Designing a nanobody against an ANTAR domain-containing protein

Our target is an ANTAR domain-containing protein from Mycolicibacterium mucogenicum. The site is a mostly helical surface, with a hydrophobic patch bordered by charged side chains.

Here is the target: MTLAAHAAIGLANARRGDELQSALASRDIIGQAKGILMERFNVPVGAAFTMLTKLSQELNIPLYEVARKLIFEEHPPK

And here is the starting nanobody: QVQLQESGGGLVQAGGSLRLSCAASGNLSSSLIMGWYRQAPGKEREFVAAIALKSYAIYADSVKGRFTISRDNAKNTVYLQMNSLKPEDTAVYYCASGVRSYWGQGTQVTVSS

A model of the two together, with the target as the first chain:
């Protein structure tokens, strides 16, 4: 199953009036990543979420950014 | 693109140990999650273990306490230490990268009774 691409949703700098729209998109992509992890590793949703939060903590990047990397591309950020 | 090469398989007696290695070409640090799967003849490929970067590992219930996954990003290598092996662990073991199902050619592990 291939999930829709959300790479264009920019969460970079300070944003504007799109804060609510960005928050909803972030929840959606995190949910998609959890679902992929549950299917791939046959784990409950709690374990899938823990994997995402551990990645976010270790990389020091936001949770939605971890989710985006897992879904769309595994190109290393510079 | 990451290419994966498994090694370290072989024939071992029940109760024995093996350490599998998965060497990655490319930048392993870009692969957020690495894992091991196995497939016995006539069975579906099944999950064995996965590790998120270097610190968080998850195991299938059938191997908990016996297998340990680890990762060395400096060597671009993921390891599976398998202890207390049983004949039911006989399978081809595959290393996998990410959630997109990149994996290698596999390495055969045969556990004789």
């Amino acid at each position: 199953m291939t999930l829709a691409a959300h790479a264009a949703i920019g969460l970079a700098n300070a944003r504007r009036g799109d804060e609510l729209q960005s928050a909803l998109a972030s929840r959606d992509i995190i949910g998609q990543a959890k679902g992929i992890l549950m299917e791939r590793f046959n784990v409950p949703v709690g374990a899938a979420f823990t994997m995402l939060t551990k990645l976010s903590q270790e990389l020091n990047i936001p949770l939605y950014e971890v989710a985006r990397k897992l879904i769309f591309e595994e190109h290393p950020p510079k | 693109q990451v290419q994966l090469q498994e090694s370290g398989g072989g024939l071992v007696q029940a109760g024995g140990s093996l350490r599998l290695s998965c060497a990655a070409s490319g930048n392993l640090s870009s692969s957020l999650i690495m894992g091991w799967y196995r497939q016995a003849p006539g069975k579906e490929r099944e999950f064995v273990a996965a590790i998120a970067l270097k610190s968080y590992a998850i195991y299938a219930d059938s191997v908990k306490g016996r297998f340990t996954i680890s990762r060395d990003n400096a060597k671009n290598t993921v390891y599976l230490q398998m202890n207390s092996l049983k004949p039911e662990d006989t399978a081809v073991y595959y290393c996998a990268s990410g959630v997109r199902s990149y994996w290698g050619q596999g390495t055969q592990v045969t556990v004789s009774s």

Every structure and binding outcome I describe is computed, and none is measured. Numbering runs sequentially along each chain, rather than by an antibody scheme.

At the start, the binder's Ile33, Tyr37, Phe47 and Ala50 gather around target Phe41. The binder's CDR2 loop lies along the helix carrying target Met51, Leu55 and Glu58. Each step makes replacements in the best design so far, which I call the reference.

1. Variant A50L+I58K has lower predicted affinity than the reference. In the binder's CDR2, Ala50 rests on target Phe41, and Ile58 on target Val43 and Met51. The variant has no reliable pose, so I can only infer that extra bulk or a charge suits this hydrophobic patch poorly. We keep the starting design.

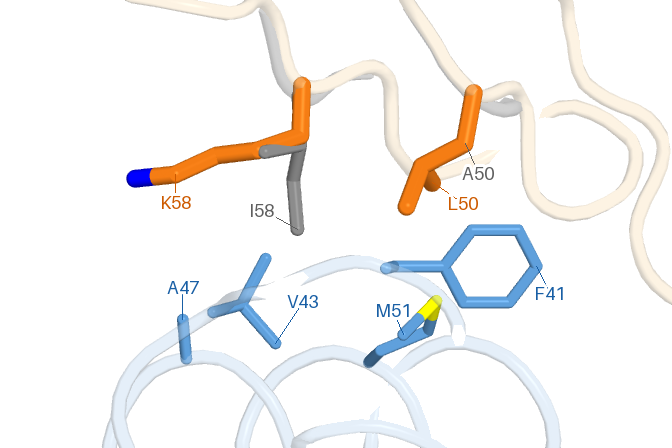
I58K and A50L near target Phe41, Val43 and Met51, with old side chains gray, new ones orange and target residues blue. Each close-up shows one of several predicted models, with close polar atoms joined by dashes; a bond that most other predictions lack is treated as absent in the text.

2. The binder bearing A50Y+R100K is predicted to underperform the reference. Binder Arg100, in CDR3, only grazes target Arg40, and lysine keeps its charge. I therefore suspect the large tyrosine, which replaces a methyl group against target Phe41, but there is no dependable pose to check.

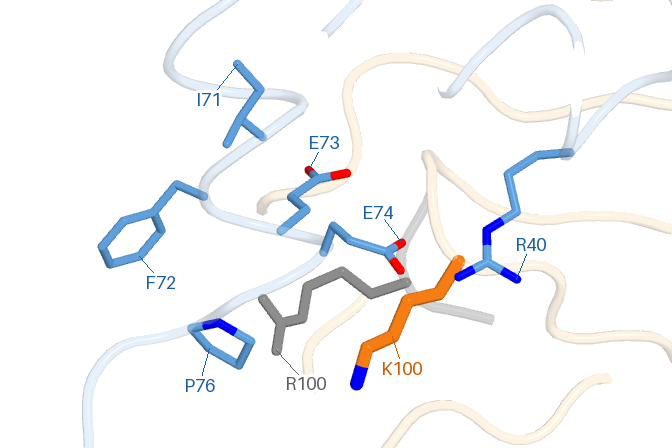
R100K near target Arg40, Glu73 and Glu74.

3. A52T+Y102D earns the predicted label of affinity-enhancing. Binder Ala52 touches target Leu55; threonine keeps that contact, reaches target Met51 and hydrogen-bonds to target Glu58. That glutamate also gains bonds to the backbone of binder Leu53 and Lys54, while binder Ser55 loses its original bond and Leu53 some packing. Binder position 102 makes no steady contact either way, so threonine's pairing of methyl and hydroxyl is the likelier explanation. Both replacements enter the reference.

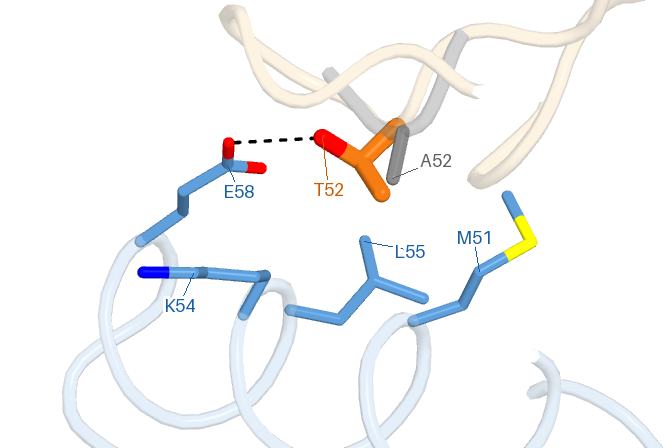
A52T among target Met51, Lys54, Leu55 and Glu58.

4. As I read the prediction, T52N+Y56W is a large loss for binding. Asparagine removes the branched shape of binder Thr52, and tryptophan enlarges binder Tyr56, which lies against target Thr50, Met51 and Lys54. Either could disturb the fit of CDR2, but the variant cannot be placed with confidence.

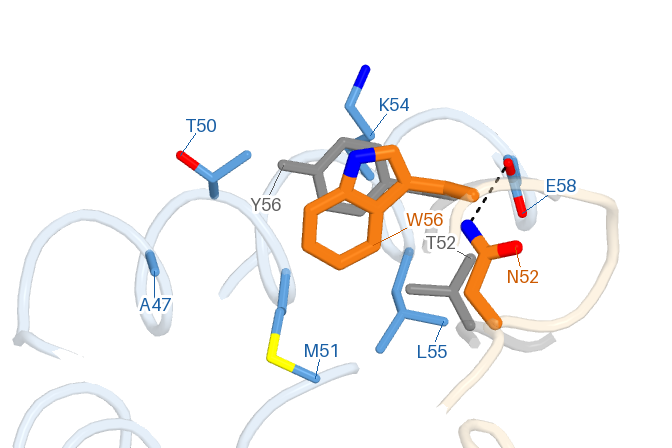
Y56W and T52N beside target Thr50, Met51, Lys54 and Glu58.

5. Our calculations indicate that T52N+S55G strongly disfavors complex formation. Binder Ser55 bonds to target Glu58 through its backbone, which glycine could also do, though it may loosen the loop. No trustworthy pose emerges. Asparagine at binder position 52 is shared with the previous step, making it a suspect.

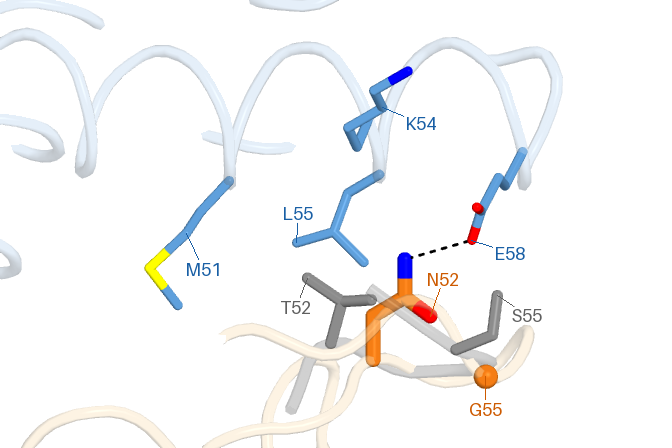
T52N and S55G near target Met51, Leu55 and Glu58.

6. For L32H+A50L, the predicted outcome is a large loss of affinity. Binder Leu32, in CDR1, nestles against target Leu55, Lys69 and Leu70. Histidine may be too polar there, and leucine at binder position 50 may crowd target Phe41. With the pose uncertain, both ideas remain guesses.

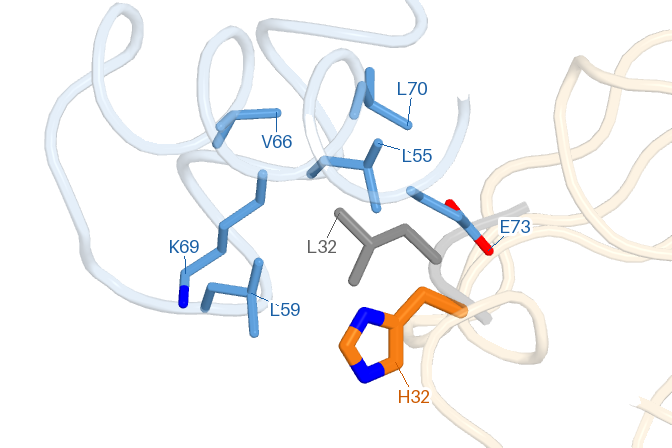
L32H laid onto the earlier design's pose, near target Leu55, Lys69 and Leu70.

7. Variant S31T+S101G has predicted affinity similar to the reference. Binder position 31 goes from brushing target Glu73 to brushing Glu74, while binder position 101 still just reaches target Arg40. Such marginal contacts probably contribute little, and neither replacement is kept.

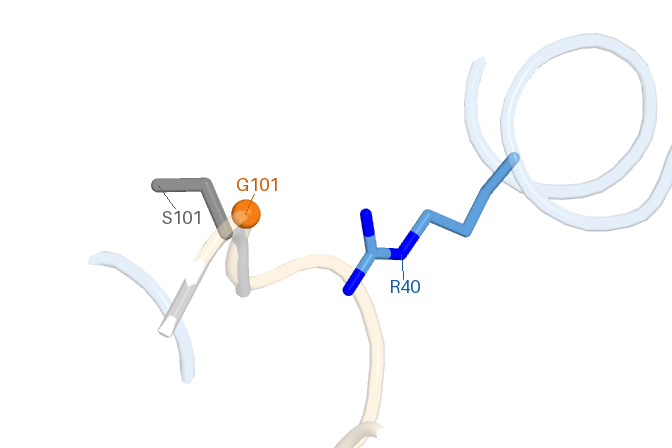
S101G beside target Arg40.

8. The binder bearing L32W+Y56N falls far short of the reference in the predictions. Tryptophan may be too big for the place binder Leu32 occupies by target Leu55 and Leu70. Asparagine removes the ring that binder Tyr56 lays along the target helix. Without a credible pose, I cannot tell which matters.

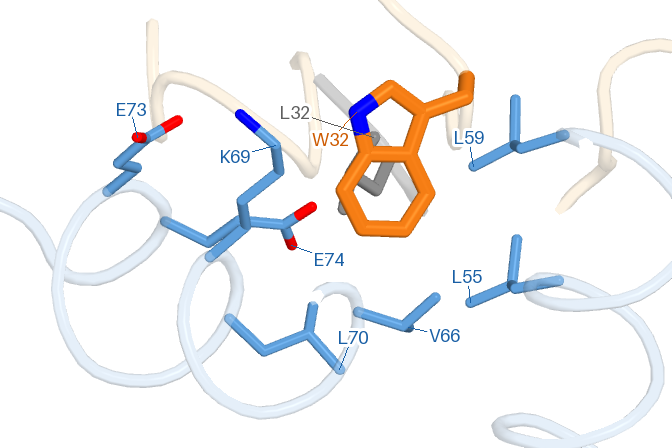
L32W near target Leu55, Val66, Lys69 and Leu70.

9. The computed verdict on T52A+V99I is affinity-reducing. In CDR3, binder Ile99 keeps valine's contacts with target Ile36 and Arg40 and adds Leu70. But returning to alanine removes the bond from binder Thr52 to target Glu58, and the backbone bonds from binder Leu53 and Lys54 go too. This suggests that the polar network outweighs the added packing, and the reference keeps Thr52.

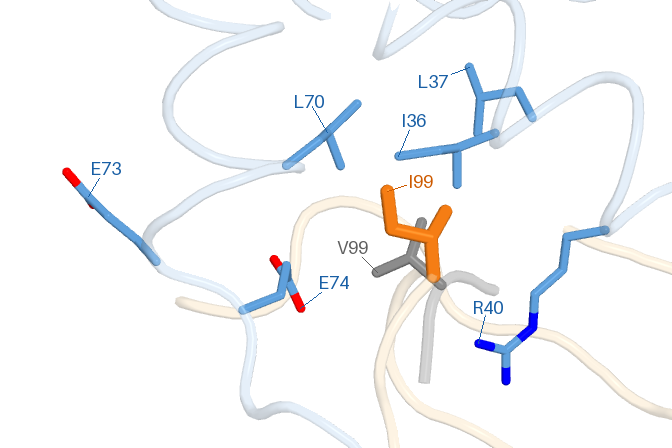
V99I near target Ile36, Arg40 and Leu70.

10. The way I see the modelling, A96M+R100S is a large gain for binding. Binder Ala96 has no steady contact, whereas the long, flexible methionine reaches target Phe41 and Pro76. Binder position 100 stays peripheral, now skimming target His75 and Pro77. Binder Gly98 gains a backbone-to-backbone hydrogen bond with target His75, and binder Trp103 meets target Pro77, although binder Val99 loses its bond to target Arg40. Engaging the target's terminal loop plausibly explains the gain, but neither replacement is tested alone. Both enter the reference.

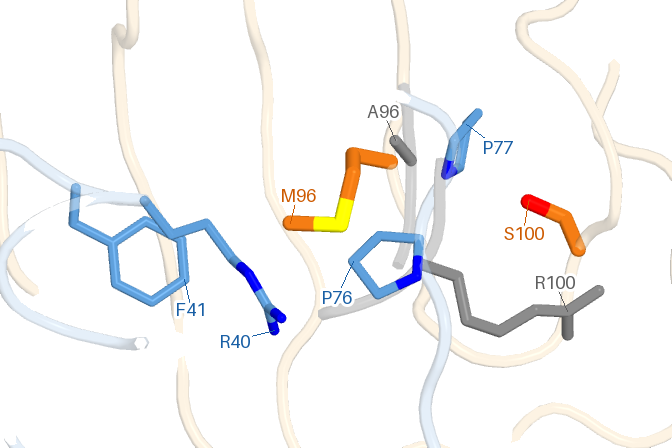
R100S and A96M near target Arg40, Phe41, Pro76 and Pro77, with the old binder laid onto the new pose.

11. Variant I33L+L53I has lower predicted affinity than this new reference. Binder Leu33 adds target Leu70 to its neighbors, and binder Ile53 adds packing against target Leu55 and Glu58 but loses its backbone bond. Binder Met96 also leaves target Phe41, and the bond to target His75 disappears. Even a change in branching can apparently unsettle contacts elsewhere.

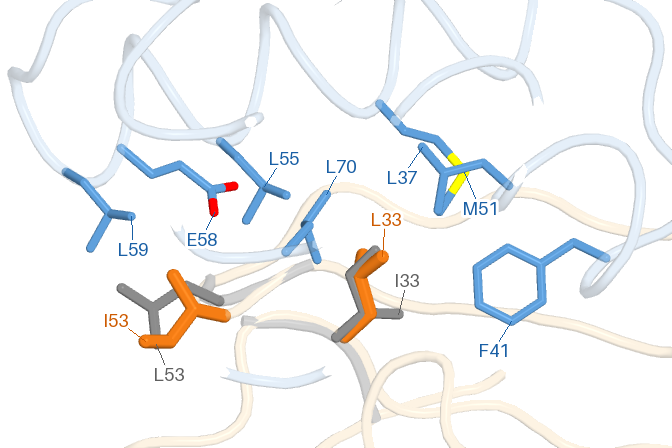
I33L and L53I among target Phe41, Leu55, Glu58 and Leu70.

12. The binder bearing Y56W+G98D is predicted to underperform the reference by a wide margin. Binder Trp56 keeps tyrosine's packing partners. Binder Asp98 touches target Phe41 and Leu70, but lacks glycine's bond to target His75 and sits near target Glu74. A carboxylate beside hydrophobic groups and a like charge is probably costly, though tryptophan may contribute.

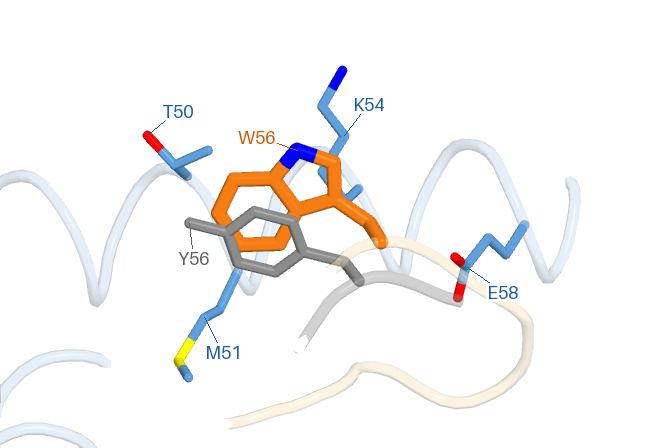
Y56W against target Thr50, Met51, Lys54 and Glu58.

13. The prediction marks L28I+I33L as strongly affinity-reducing. Binder position 28 has no steady target contact before or after. Binder Leu33 adds target Leu37 and Leu70, yet binder Thr52 loses target Met51 and binder Ile58 loses target Phe41. The contacts do not readily explain so large a drop.

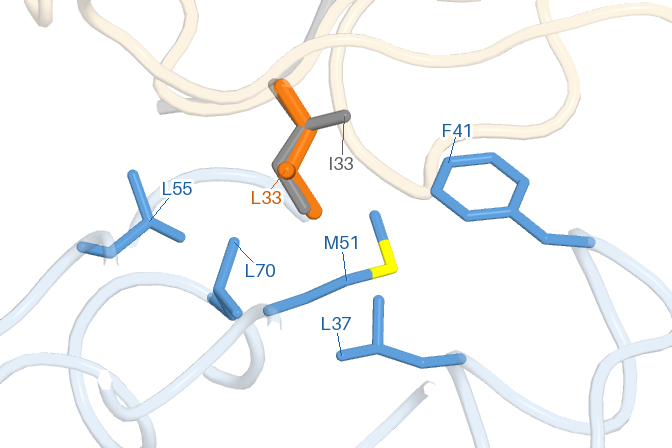
I33L among target Leu37, Phe41, Met51, Leu55 and Leu70.

14. Our calculations indicate that L53I+G98D disfavors complex formation. This time binder Ile53 retains the backbone bond to target Glu58. Binder Asp98 trades the bond with target His75 for contact with target Leu70, and binder Leu32 loses its hold on target Glu74. I infer a weaker grip on the terminal loop.

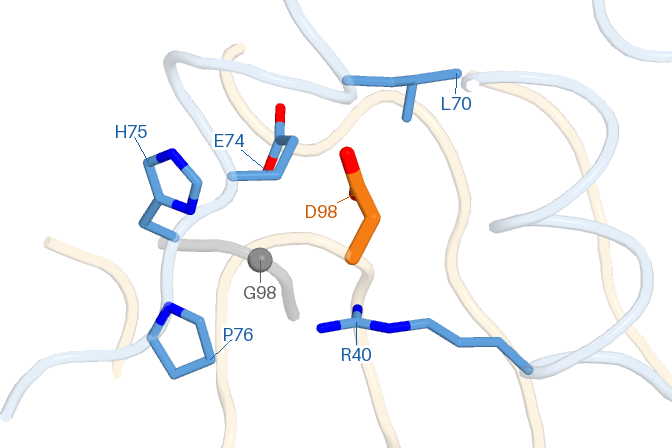
G98D near target Leu70, Glu74 and His75.

15. For Y56W+S101G, we predict a large loss of affinity. Binder Trp56 keeps the same packing partners and adds a backbone bond to target Glu58, while binder position 101 stays marginal. However, binder Thr52, Ile58 and Gly98 lose target Met51, Phe41 and His75, respectively. Since S101G is about neutral in an earlier reference, I suspect the larger ring.

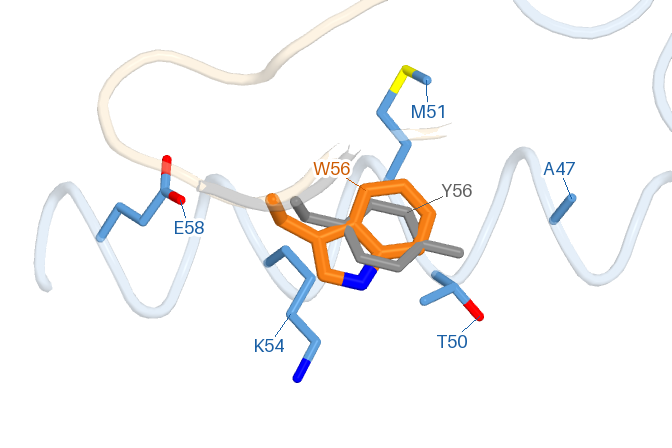
Y56W near target Ala47, Thr50, Met51, Lys54 and Glu58.

16. Variant K54N+G98L has far lower predicted affinity than the reference. Binder Asn54 preserves lysine's contacts with target Glu58. Binder Leu98 presses against target Arg40, Phe41, Leu70 and Glu74, but the backbone bond to target His75 is gone. Leucine is uncharged, so the difficulty at this position may be having a side chain at all.

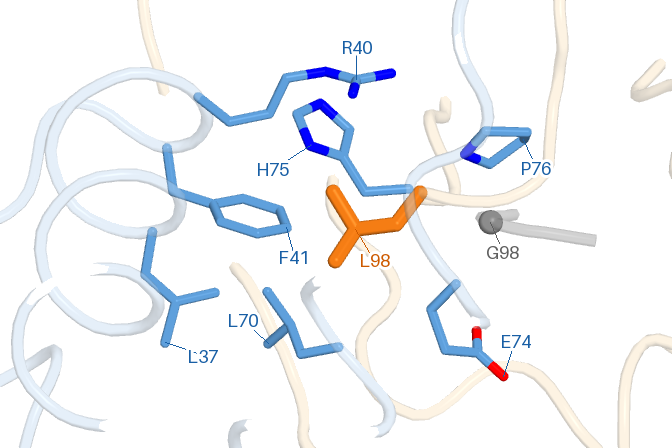
G98L among target Arg40, Phe41, Leu70, Glu74 and His75.

17. The binder bearing A50R+G98N is expected to trail far behind the reference. Binder Arg50 exchanges alanine's packing on target Phe41 for a bond to its backbone and contact with target Met51. Binder Asn98 meets target Phe41 and Leu70 but misses His75, and binder Leu32 and Tyr37 lose their bonds to target Glu74 and Arg40. Bulk at either replaced position could be responsible.

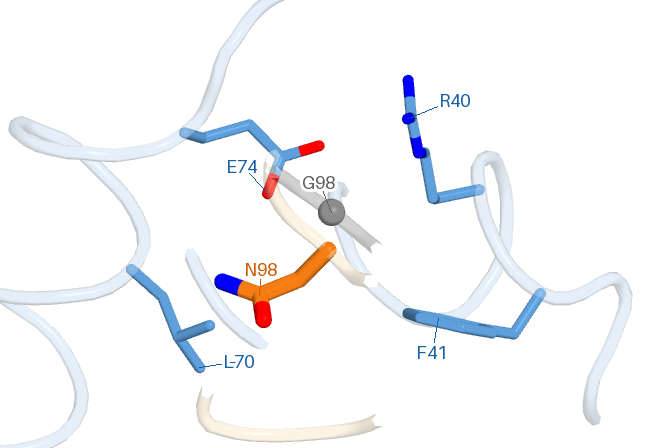
G98N near target Phe41, Leu70 and Glu74, with the old binder laid onto the new pose.

18. To my eye, the prediction makes T52L+Y56D a large loss for binding. Binder Leu52 still packs against the helix, but has no hydroxyl for target Glu58. Binder Asp56 forms a salt bridge with target Lys54, yet gives up target Thr50 and Met51 and approaches the negative target Glu58. The new ion pair apparently cannot repay those costs.

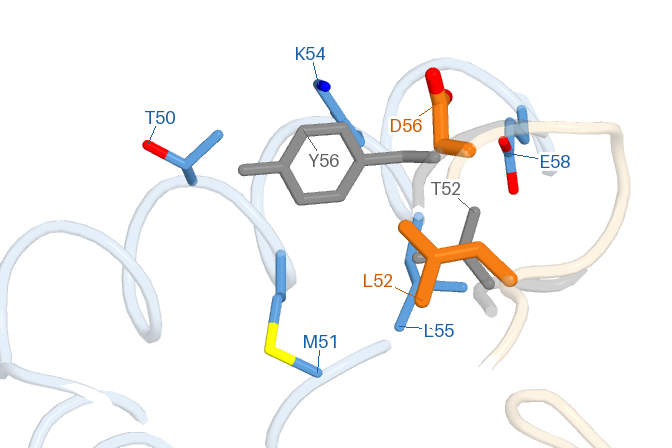
T52L and Y56D beside target Thr50, Met51, Lys54, Leu55 and Glu58.

The best design overall comes from step 10 and carries A52T+A96M+R100S+Y102D. It is predicted to bind far better than the start, with moderate confidence in the modelled interface.

Here is its sequence: QVQLQESGGGLVQAGGSLRLSCAASGNLSSSLIMGWYRQAPGKEREFVAAITLKSYAIYADSVKGRFTISRDNAKNTVYLQMNSLKPEDTAVYYCMSGVSSDWGQGTQVTVSS

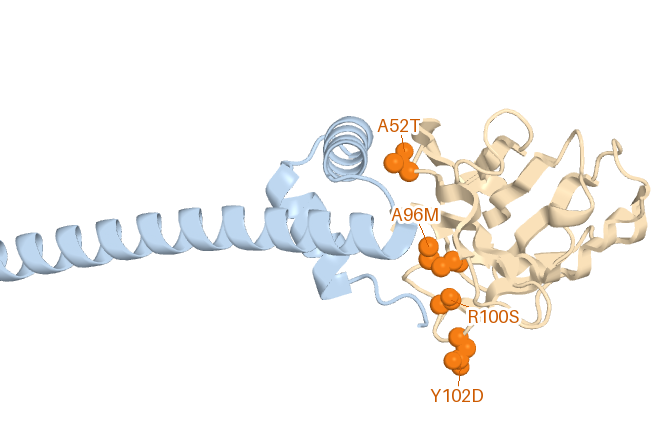
The whole final complex, with the target pale blue, the binder pale orange and side chains that differ from the start as orange spheres.

So what does this target want? The predictions favor hydrophobic cover over target Phe41, Met51 and Leu55, supplied by binder Leu32, Ile33, Phe47, Ile58 and a small Ala50. In CDR2, they favor a compact side chain that both packs and hydrogen-bonds, as binder Thr52 does, with the neighboring backbone holding target Glu58 and binder Tyr56 lying along the helix. Toward the target's terminal loop, they favor the nonpolar reach of binder Met96, introduced together with Ser100, and a glycine at binder position 98 whose backbone can meet target His75.

They disfavor designs with more bulk at binder positions 50 or 98, and those with the alternatives tried at 32, 33, 52, 53 and 56, although paired replacements leave individual blame uncertain. They also caution against acidic side chains beside target Glu58 or Glu74, and against buying extra packing at the price of the hydrogen bonds to target Glu58 and His75.